# Fitting an antibody Fv to holo-[acyl-carrier-protein] synthase

How can a binder cover a surface where long, positively charged arginines lie among oily side chains and exposed loop backbone? Burying nonpolar groups is favorable, but burying polar ones costs them their contact with water. This site on holo-[acyl-carrier-protein] synthase from Bacillota poses that problem.

Target sequence: MSILGCGVDIVETERIAKAVARTRFQERVFSQAEREQLAGKGTQSWAGRFAAKEAVMKAIGTGWSRGVGFGQIEILTLETGRPIVKLSGTALEISRTLGVKEIFVSISHSRDYAVAFAVAVGEEM

Starting Fv: VH: QVQLLQGGAGLLKPSETLSLTCAVYGGSFDVQKWSWIRQPPGKGLEWIGEINFFELTTYNPSLESRISISVDTSKNQVFLRVRFVTAADTAVYFCSGIVGDDDNGENIEIWGQGTMVTVSS VL: DIVMTQSPLSLPVTPGEPASISCRSSQSLLNRNGFLSLVWYLQKPGQAPHLLIYLGSNRASGVPGRFSGSGSGTDFTLKISRVEVEDVGVYYCMQLLEYPRTFGQGTKLEIK

In silico complex, binder last:
Amino acid sequence: MSILGCGVDIVETERIAKAVARTRFQERVFSQAEREQLAGKGTQSWAGRFAAKEAVMKAIGTGWSRGVGFGQIEILTLETGRPIVKLSGTALEISRTLGVKEIFVSISHSRDYAVAFAVAVGEEM
Amino acid sequence: QVQLLQGGAGLLKPSETLSLTCAVYGGSFDVQKWSWIRQPPGKGLEWIGEINFFELTTYNPSLESRISISVDTSKNQVFLRVRFVTAADTAVYFCSGIVGDDDNGENIEIWGQGTMVTVSS
Amino acid sequence: DIVMTQSPLSLPVTPGEPASISCRSSQSLLNRNGFLSLVWYLQKPGQAPHLLIYLGSNRASGVPGRFSGSGSGTDFTLKISRVEVEDVGVYYCMQLLEYPRTFGQGTKLEIK
Repeated sequence: MSILGCGVDIVETERIAKAVARTRFQERVFSQAEREQLAGKGTQSWAGRFAAKEAVMKAIGTGWSRGVGFGQIEILTLETGRPIVKLSGTALEISRTLGVKEIFVSISHSRDYAVAFAVAVGEEM
Repeated sequence: QVQLLQGGAGLLKPSETLSLTCAVYGGSFDVQKWSWIRQPPGKGLEWIGEINFFELTTYNPSLESRISISVDTSKNQVFLRVRFVTAADTAVYFCSGIVGDDDNGENIEIWGQGTMVTVSS
Repeated sequence: DIVMTQSPLSLPVTPGEPASISCRSSQSLLNRNGFLSLVWYLQKPGQAPHLLIYLGSNRASGVPGRFSGSGSGTDFTLKISRVEVEDVGVYYCMQLLEYPRTFGQGTKLEIK
């Protein structure tokens, strides 16, 4: 088991607040399960989830690529508050090509910023 | 199904301001990133700039002093303005956008039809 | 700025035969995960460009399987295994590593 990639992202909470006000942005970026978990939560929580998706895209090496959309990277929290990562579609296919077995995410935020860090682990292919 | 439709004036005199629009139709989408690209007659493509869904702009340094890109997210429209045009700005201007496929969440890239802009000498 | 250089600039082909288009960058486009920050477009006559290949080798949705992309850090190739009449047009590579985004000069593929 080795680290196959990592990524970090920081986002201004105000930019997320403006974007989340648009229903279509919410639906395009967040899964129904994510939106249910974020319902009623402050902007920092939405920003943290978004930053985590970006960090995961960087960890698997796609970043802002054609083919990989935000909906293919689902970040959910367990009842303990621990975030977990689920991949689908092209994002999942790319992770399997890299030999990724698990992706770990850590999220932190303040009033003005959210940051997330992602580590992809597995076996080199 | 999802298409970008371009609009704006195509014939200008030197020193005027070029104004172009581009809008999404054929679906309800939040465009993740808008880009403007131009192509002088018989020549290759030149990237002008882009604006993302946070309204952050990035411009080609060669044009940065004269251009602005803005977006109206409520209407899913993007705008390009080029000030102080010269004959060198004569080109077909394209917009492009990155949108999500409704069925699978895949990012796809779509382009407008292009607008021919002629700046008289 | 990253300079993108295509060859050949003109490529006459006979339908049914393979075609190969080269693109070269002034610096490496390879990221740490082994993907190329490179896309390929086709601009058919009288049309806007449309995306063929992203990340150097991934076909965009709806692109026929006869198109493939490959490359190493600074040298990239677009291949068409069997050219069809509808493949005529100008092919462009573009780098996505840095701003400003830059295109190659284009390769005009035409039926001889």

Every structure and binding verdict here is computed, not measured. Numbering is sequential along each chain. Binder residues are marked VH or VL, and all others belong to the target. Each trial makes replacements in the incumbent, the best design so far.

## Trial 1: VH E109Y

VH Glu109, in CDR-H3, lies against target Arg66 and forms a salt bridge with it. How does tyrosine here affect predicted binding?

Result: Very negatively. The complex can no longer be modelled reliably. Tyrosine is bulky and neutral, so losing the charge pair is a likely cause.

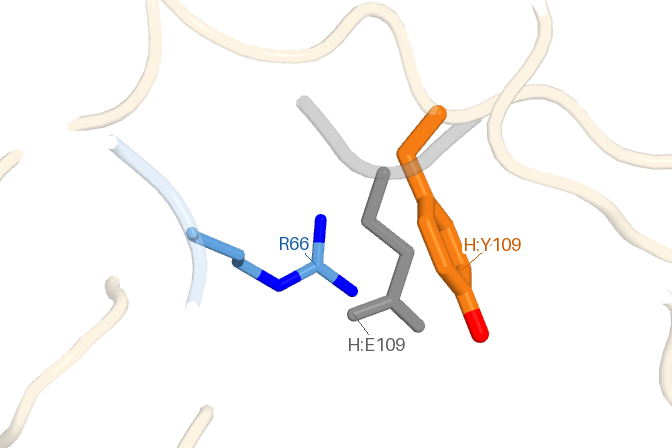
VH E109Y beside target Arg66, with the old side chain gray, the new one orange and the target blue. Throughout, dashed lines are the polar contacts of just the one model drawn; only those that persist from model to model count as bonds in the text.

## Trial 2: VL N31Y/L96R

VL Asn31, in CDR-L1, hydrogen-bonds to the backbone of target Gly61, while VL Leu96, in CDR-L3, grazes Arg66. With only these replacements, would predicted binding stay the same?

Result: No, it would fall sharply. No dependable binding geometry emerges. Tyrosine may disrupt the backbone bond and arginine may repel Arg66, but their effects cannot be separated.

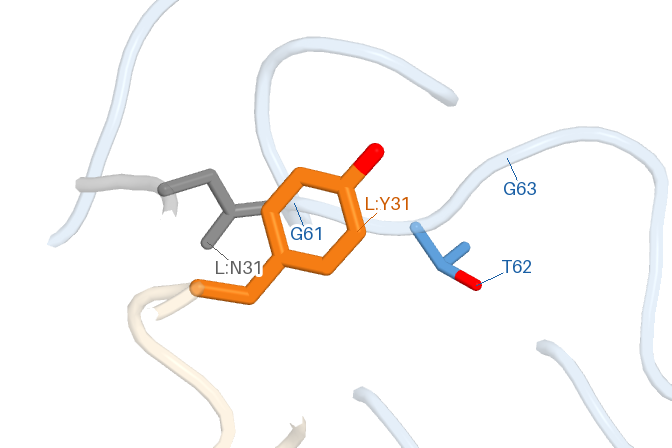
VL N31Y with target Gly61, Thr62 and Gly63.

## Trial 3: VH G100N and VL Y54L

VH Gly100, in CDR-H3, just reaches target Arg28. Framework residue VL Tyr54 rests on Arg66 and Gly67. Do these replacements leave predicted binding intact?

Result: No, they impair it severely. The Fv's placement becomes uncertain. Leucine lacks a flat ring to lay against arginine, and replacing glycine restricts the loop's shape; either could be responsible.

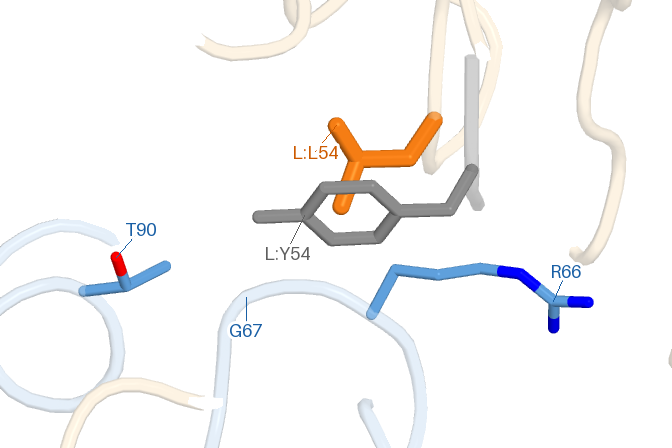
VL Y54L with target Arg66, Gly67 and Thr90.

## Trial 4: VH F53W/E109R

VH Phe53, in CDR-H2, nestles among target Phe25, Phe50 and Phe70, and VH Glu109 pairs with Arg66. Does predicted binding go down after these replacements?

Result: Yes, a long way. The model is too uncertain to show new contacts. Arginine would put like charges together, which fits the earlier loss on removing this glutamate, though tryptophan may also crowd the aromatic cluster.

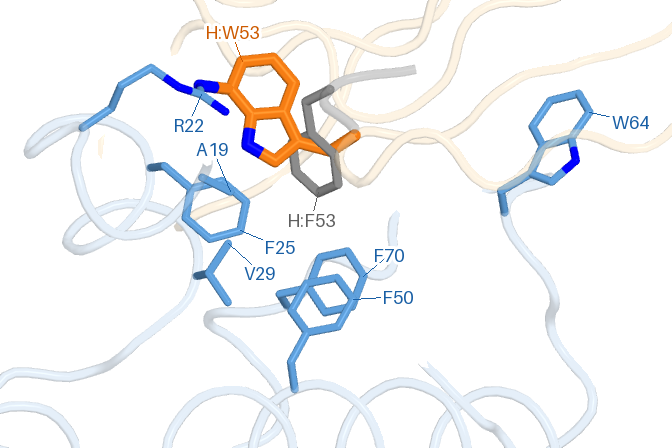
VH F53W with target residues including Phe25, Phe50 and Phe70.

## Trial 5: VH L56F

VH Leu56, in CDR-H2, leans on target Arg15. Is the phenylalanine variant predicted to bind more strongly or more weakly than the incumbent?

Result: Much more weakly. There is no trustworthy complex to inspect. Both side chains are nonpolar, so the ring's size or rigid shape is probably the difficulty.

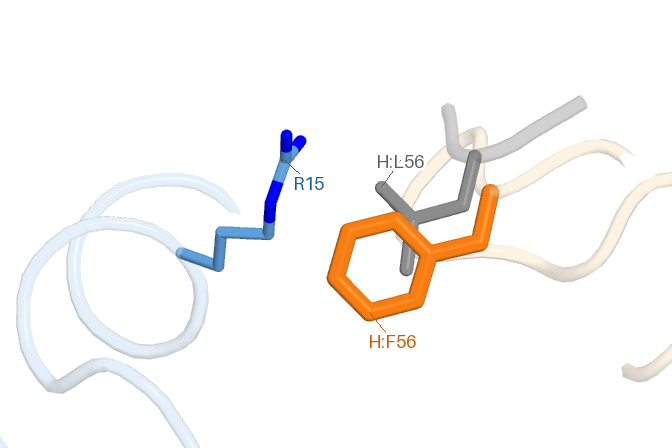
VH L56F beside target Arg15.

## Trial 6: VL R101Y

VL Arg101, in CDR-L3, has no lasting contact with the target. Does the tyrosine variant retain, exceed or fall short of the incumbent's predicted binding?

Result: It roughly retains it, and the starting design remains the incumbent. Tyrosine does not engage the target either, which probably explains the tolerance. Elsewhere, VH Phe53 gains contact with Val29 and VH Asn107 settles against Gly67, without evident benefit.

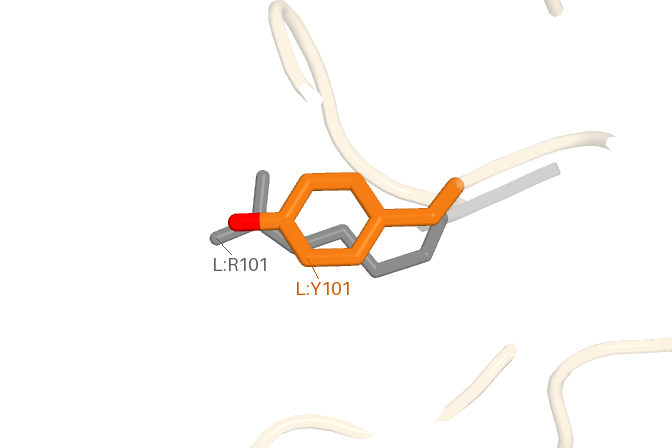
VL R101Y, with no target residue near enough to draw.

## Trial 7: VH F29V/L56A/N107Y and VL F35L

VH Phe29, in CDR-H1, brushes target Arg24, and VH Leu56 meets Arg15. VH Asn107, in CDR-H3, lies along the Arg66–Gly69 loop, hydrogen-bonding to its backbone. VL Phe35, in CDR-L1, covers Gly61, Ile94 and Leu98. How is predicted binding affected?

Result: It suffers greatly. No reliable arrangement is found. The smaller side chains may leave gaps, and tyrosine may fit the loop poorly, but no one replacement can be blamed.

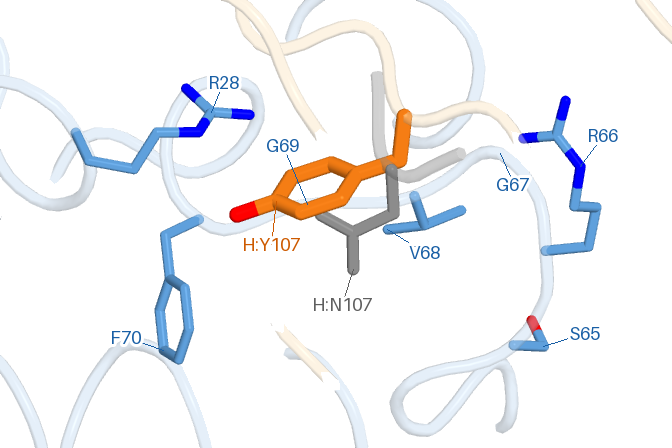
VH N107Y with target Arg28 and the stretch from Ser65 to Phe70.

## Trial 8: VH E106N

VH Glu106, in CDR-H3, sits against target Gly67. If asparagine here were the only difference, would predicted binding remain the same?

Result: No, it would increase, and this variant becomes the incumbent. VH Asn106 hydrogen-bonds to Gln72 and Thr90, suggesting that a short, neutral amide suits these polar partners.

Nearby, VH Asp101 gains a salt bridge with Arg28, and VH Gly105 a backbone bond with Gly69. VH Phe53 trades Phe50 for Val29, while VH Asn107 loses its packing against Val68.

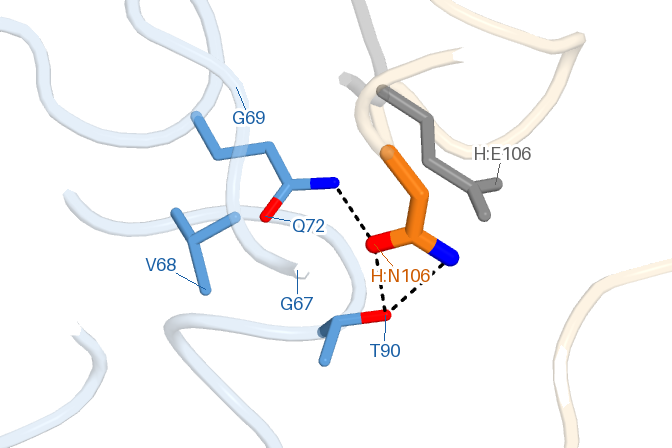
VH E106N with target Gly67, Val68, Gly69, Gln72 and Thr90.

## Trial 9: VL F35L/N58Y

VL Phe35 contacts target Gly61, Ile94 and Leu98, whereas VL Asn58, in CDR-L2, has no regular target partner. Do these replacements leave predicted binding intact?

Result: Yes, and they improve it, so both join the incumbent. VL Leu35 keeps Gly61 and Ile94 but releases Leu98, and VL Tyr58 reaches Thr90 and Ile94. Added coverage of that helix plausibly helps, although neither replacement is tested alone.

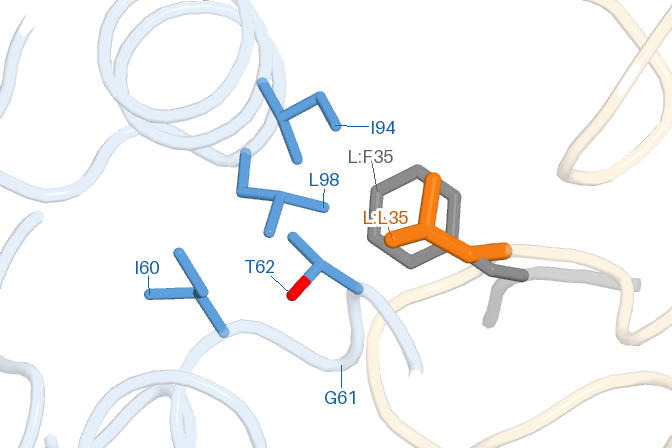
VL F35L with target Ile60, Gly61, Thr62, Ile94 and Leu98.

## Trial 10: VH I98T

VH Ile98, in CDR-H3, makes only glancing contact with target Arg66 in the incumbent. Does predicted binding drop with threonine here?

Result: Yes, it drops. Threonine makes a faint contact with Arg28 instead. Such marginal contacts explain little; a larger nonpolar side chain may support the loop better.

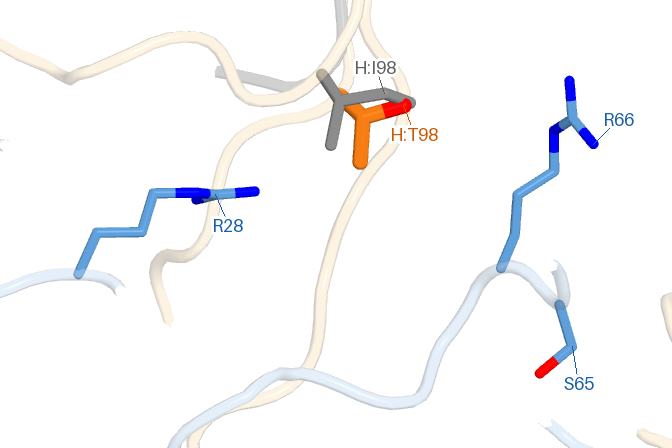
VH I98T with target Arg28, Ser65 and Arg66.

## Trial 11: VH Q32W/N106S and VL N33H/Y54T

VH Gln32, in CDR-H1, hydrogen-bonds to target Arg28 and touches Phe70; VH Asn106 bonds to Gln72 and Thr90. VL Asn33, in CDR-L1, bonds to the backbones of Leu4 and Ala59, and VL Tyr54 covers Arg66, Gly67 and Thr90. Is this variant expected to be a stronger or a weaker binder?

Result: A far weaker one, by prediction. VH Trp32 contacts Phe25, Val29 and Phe70 but lacks the Arg28 bond, and VH Phe53 loses Phe70. VH Ser106 makes neither of asparagine's hydrogen bonds, VL His33 bonds to the backbones of Lys58 and Ala59, and VL Thr54 keeps only Arg66. The combined losses apparently outweigh the gains, which include new Arg28 contacts elsewhere.

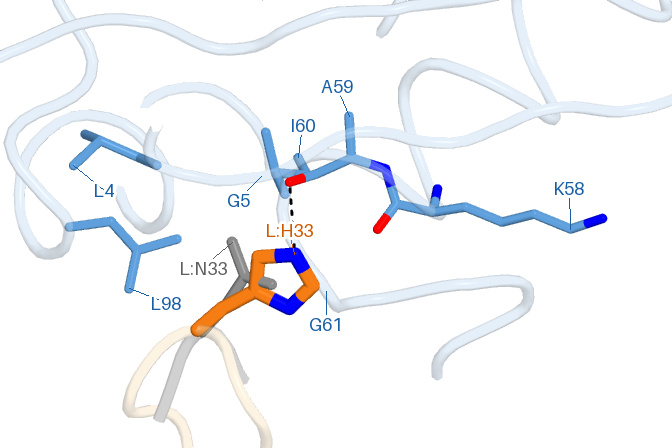
VL N33H with target residues including Leu4, Lys58, Ala59 and Gly61.

## Trial 12: VH Q32F/T58N

VH Gln32 engages target Arg28 and Phe70, while VH Thr58, in CDR-H2, makes no consistent contact. Does this variant match, exceed or fall short of the incumbent's predicted binding?

Result: It falls short. VH Phe32 meets Phe25, Val29 and Trp64 but gives up the Arg28 bond, and VH Asn58 finds no partner. VH Phe54 shifts its contacts, and VH Phe53 again loses Phe70. A ring at VH position 32 may displace its aromatic neighbors, though that replacement is not isolated.

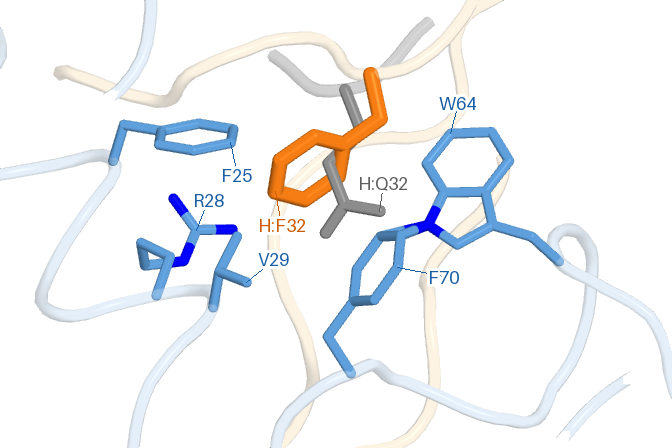
VH Q32F with target Phe25, Arg28, Val29, Trp64 and Phe70.

## Trial 13: VH V99W

VH Val99, in CDR-H3, lightly touches target Arg28. What does tryptophan here do to predicted binding?

Result: It weakens it greatly. Tryptophan makes no stable target contact. VH Gln32 and VH Asp101 lose their bonds to Arg28, and VH Asp30 no longer rests on Arg24. The bulky ring probably disturbs the surrounding loops.

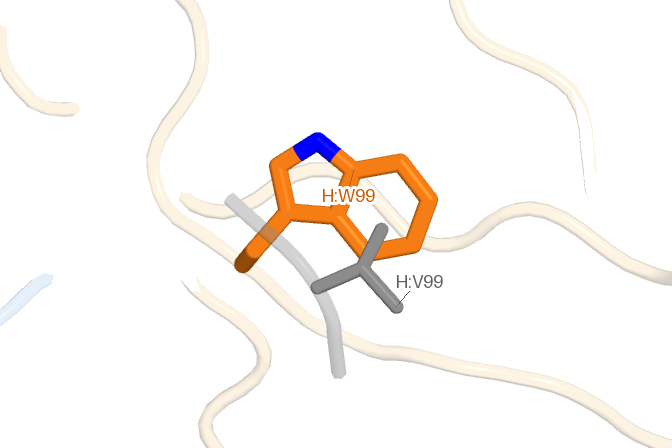
VH V99W, with no target residue within drawing range.

## Trial 14: VH D30E/I98L and VL S37F/V39Q

VH Asp30, in CDR-H1, forms a salt bridge with target Arg22 and lies against Arg24 and Phe25. VH Ile98 skims Arg66. In CDR-L1, VL Val39 does likewise, and VL Ser37 has no persistent contact. With just these differences, would predicted binding stay level?

Result: No, it would rise, and all of them enter the incumbent. VH Glu30 pairs with both Arg22 and Arg24, and VH Leu98 fits against Ser65 and Arg66. Each also gains a backbone hydrogen bond with Arg28. VL Phe37 and VL Gln39 make only marginal contacts.

Framework residues VH Thr73 and VH Asn76 pick up Arg24, while VH Asn107 loses its Gly67 backbone bond. Fuller engagement of the arginines may explain the gain, but the credit belongs to the set.

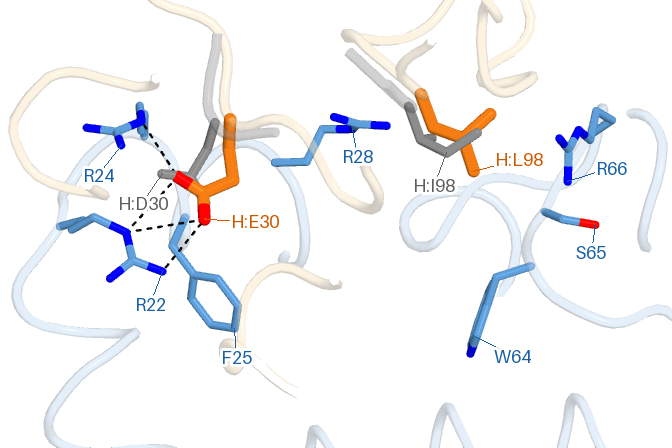
VH D30E/I98L with target residues including Arg22, Arg24, Arg28, Ser65 and Arg66.

## Trial 15: VH E30D/N106E

VH Glu30 engages target Arg22, Arg24, Phe25 and Arg28, and VH Asn106 bonds to Gln72 and Thr90. Does restoring the starting residues preserve predicted binding?

Result: No, it damages it badly. VH Asp30 keeps only Arg22 and Phe25, and VH Glu106 only Gly67; VH Phe53 and VH Phe54 also shed contacts. The lost polar bonds probably matter, consistent with trial 8.

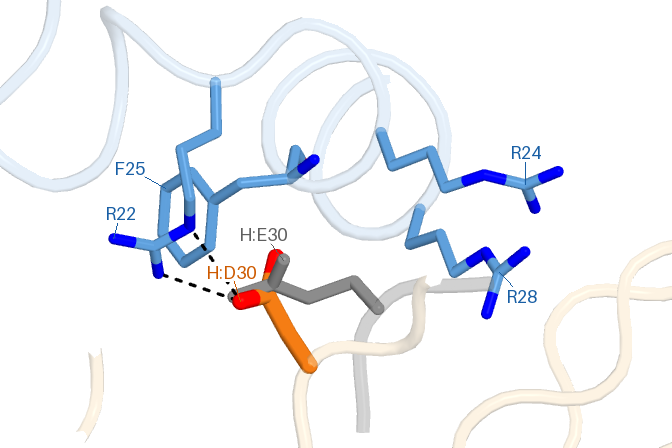
VH E30D with target Arg22, Arg24, Phe25 and Arg28.

## Trial 16: VH E30D and VL Y58H

VH Glu30 bridges target Arg22 and Arg24, while VL Tyr58 lies on Thr90 and Ile94. Does predicted binding decline after these replacements?

Result: Yes, it declines. This time VH Asp30 keeps all of glutamate's contacts, whereas VL His58 loses hold of the helix. That points toward the missing tyrosine, although a cost from the shorter acid cannot be excluded.

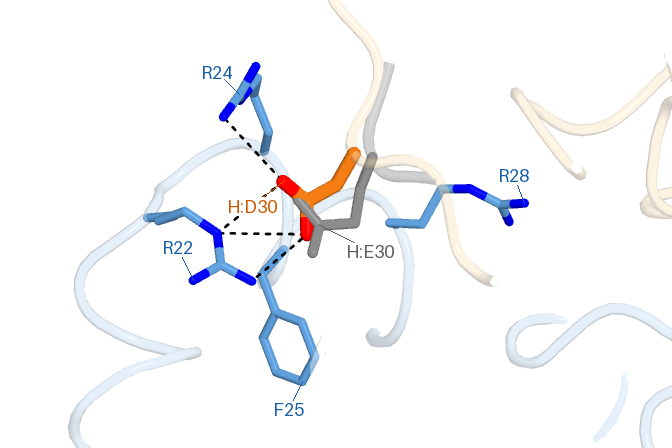
VH E30D beside target Arg22, Arg24, Phe25 and Arg28.

## The final design

The best design comes from trial 14 and carries VH D30E/I98L/E106N and VL F35L/S37F/V39Q/N58Y. It is predicted to bind far better than the start, with a confidently modelled interface.

Final Fv: VH: QVQLLQGGAGLLKPSETLSLTCAVYGGSFEVQKWSWIRQPPGKGLEWIGEINFFELTTYNPSLESRISISVDTSKNQVFLRVRFVTAADTAVYFCSGLVGDDDNGNNIEIWGQGTMVTVSS VL: DIVMTQSPLSLPVTPGEPASISCRSSQSLLNRNGLLFLQWYLQKPGQAPHLLIYLGSYRASGVPGRFSGSGSGTDFTLKISRVEVEDVGVYYCMQLLEYPRTFGQGTKLEIK

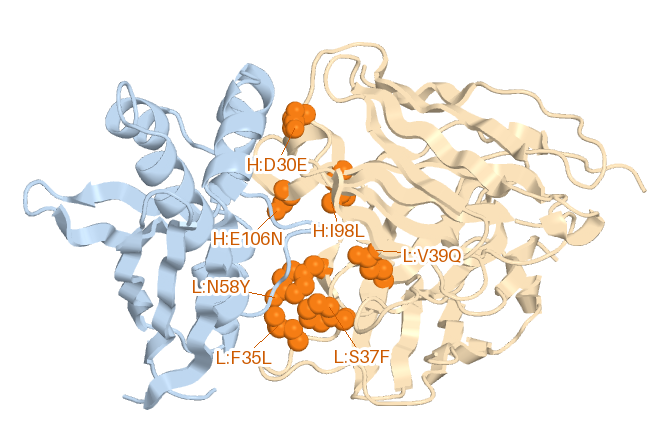
The final complex, with the target pale blue, the binder pale orange and side chains that differ from the start as orange spheres.

## What this target wants

The predictions favor acids facing the target's arginines: VH Glu109 at Arg66, VH Asp101 at Arg28, and VH Glu30 at Arg22 and Arg24. Beside Gln72 and Thr90, however, they prefer neutral VH Asn106 to glutamate. Small amides also meet exposed target backbone, through VH Asn107, VL Asn31 and VL Asn33.

For nonpolar contact, the favored design sets VH Phe53 and VH Phe54 against the patch around Phe25, with VH Leu56 on Arg15 and VH Leu98 by Arg66. VL Tyr54 also covers Arg66, while VL Leu35 and VL Tyr58 meet Ile94. Several of these preferences rest only on modelled contacts or grouped replacements.

The predictions argue most directly against losing the acid at VH 109, adding aromatic bulk at VH 56 or VH 99, and placing threonine at VH 98. With less certainty, they disfavor rings at VH 32 and giving up either of those VL tyrosines.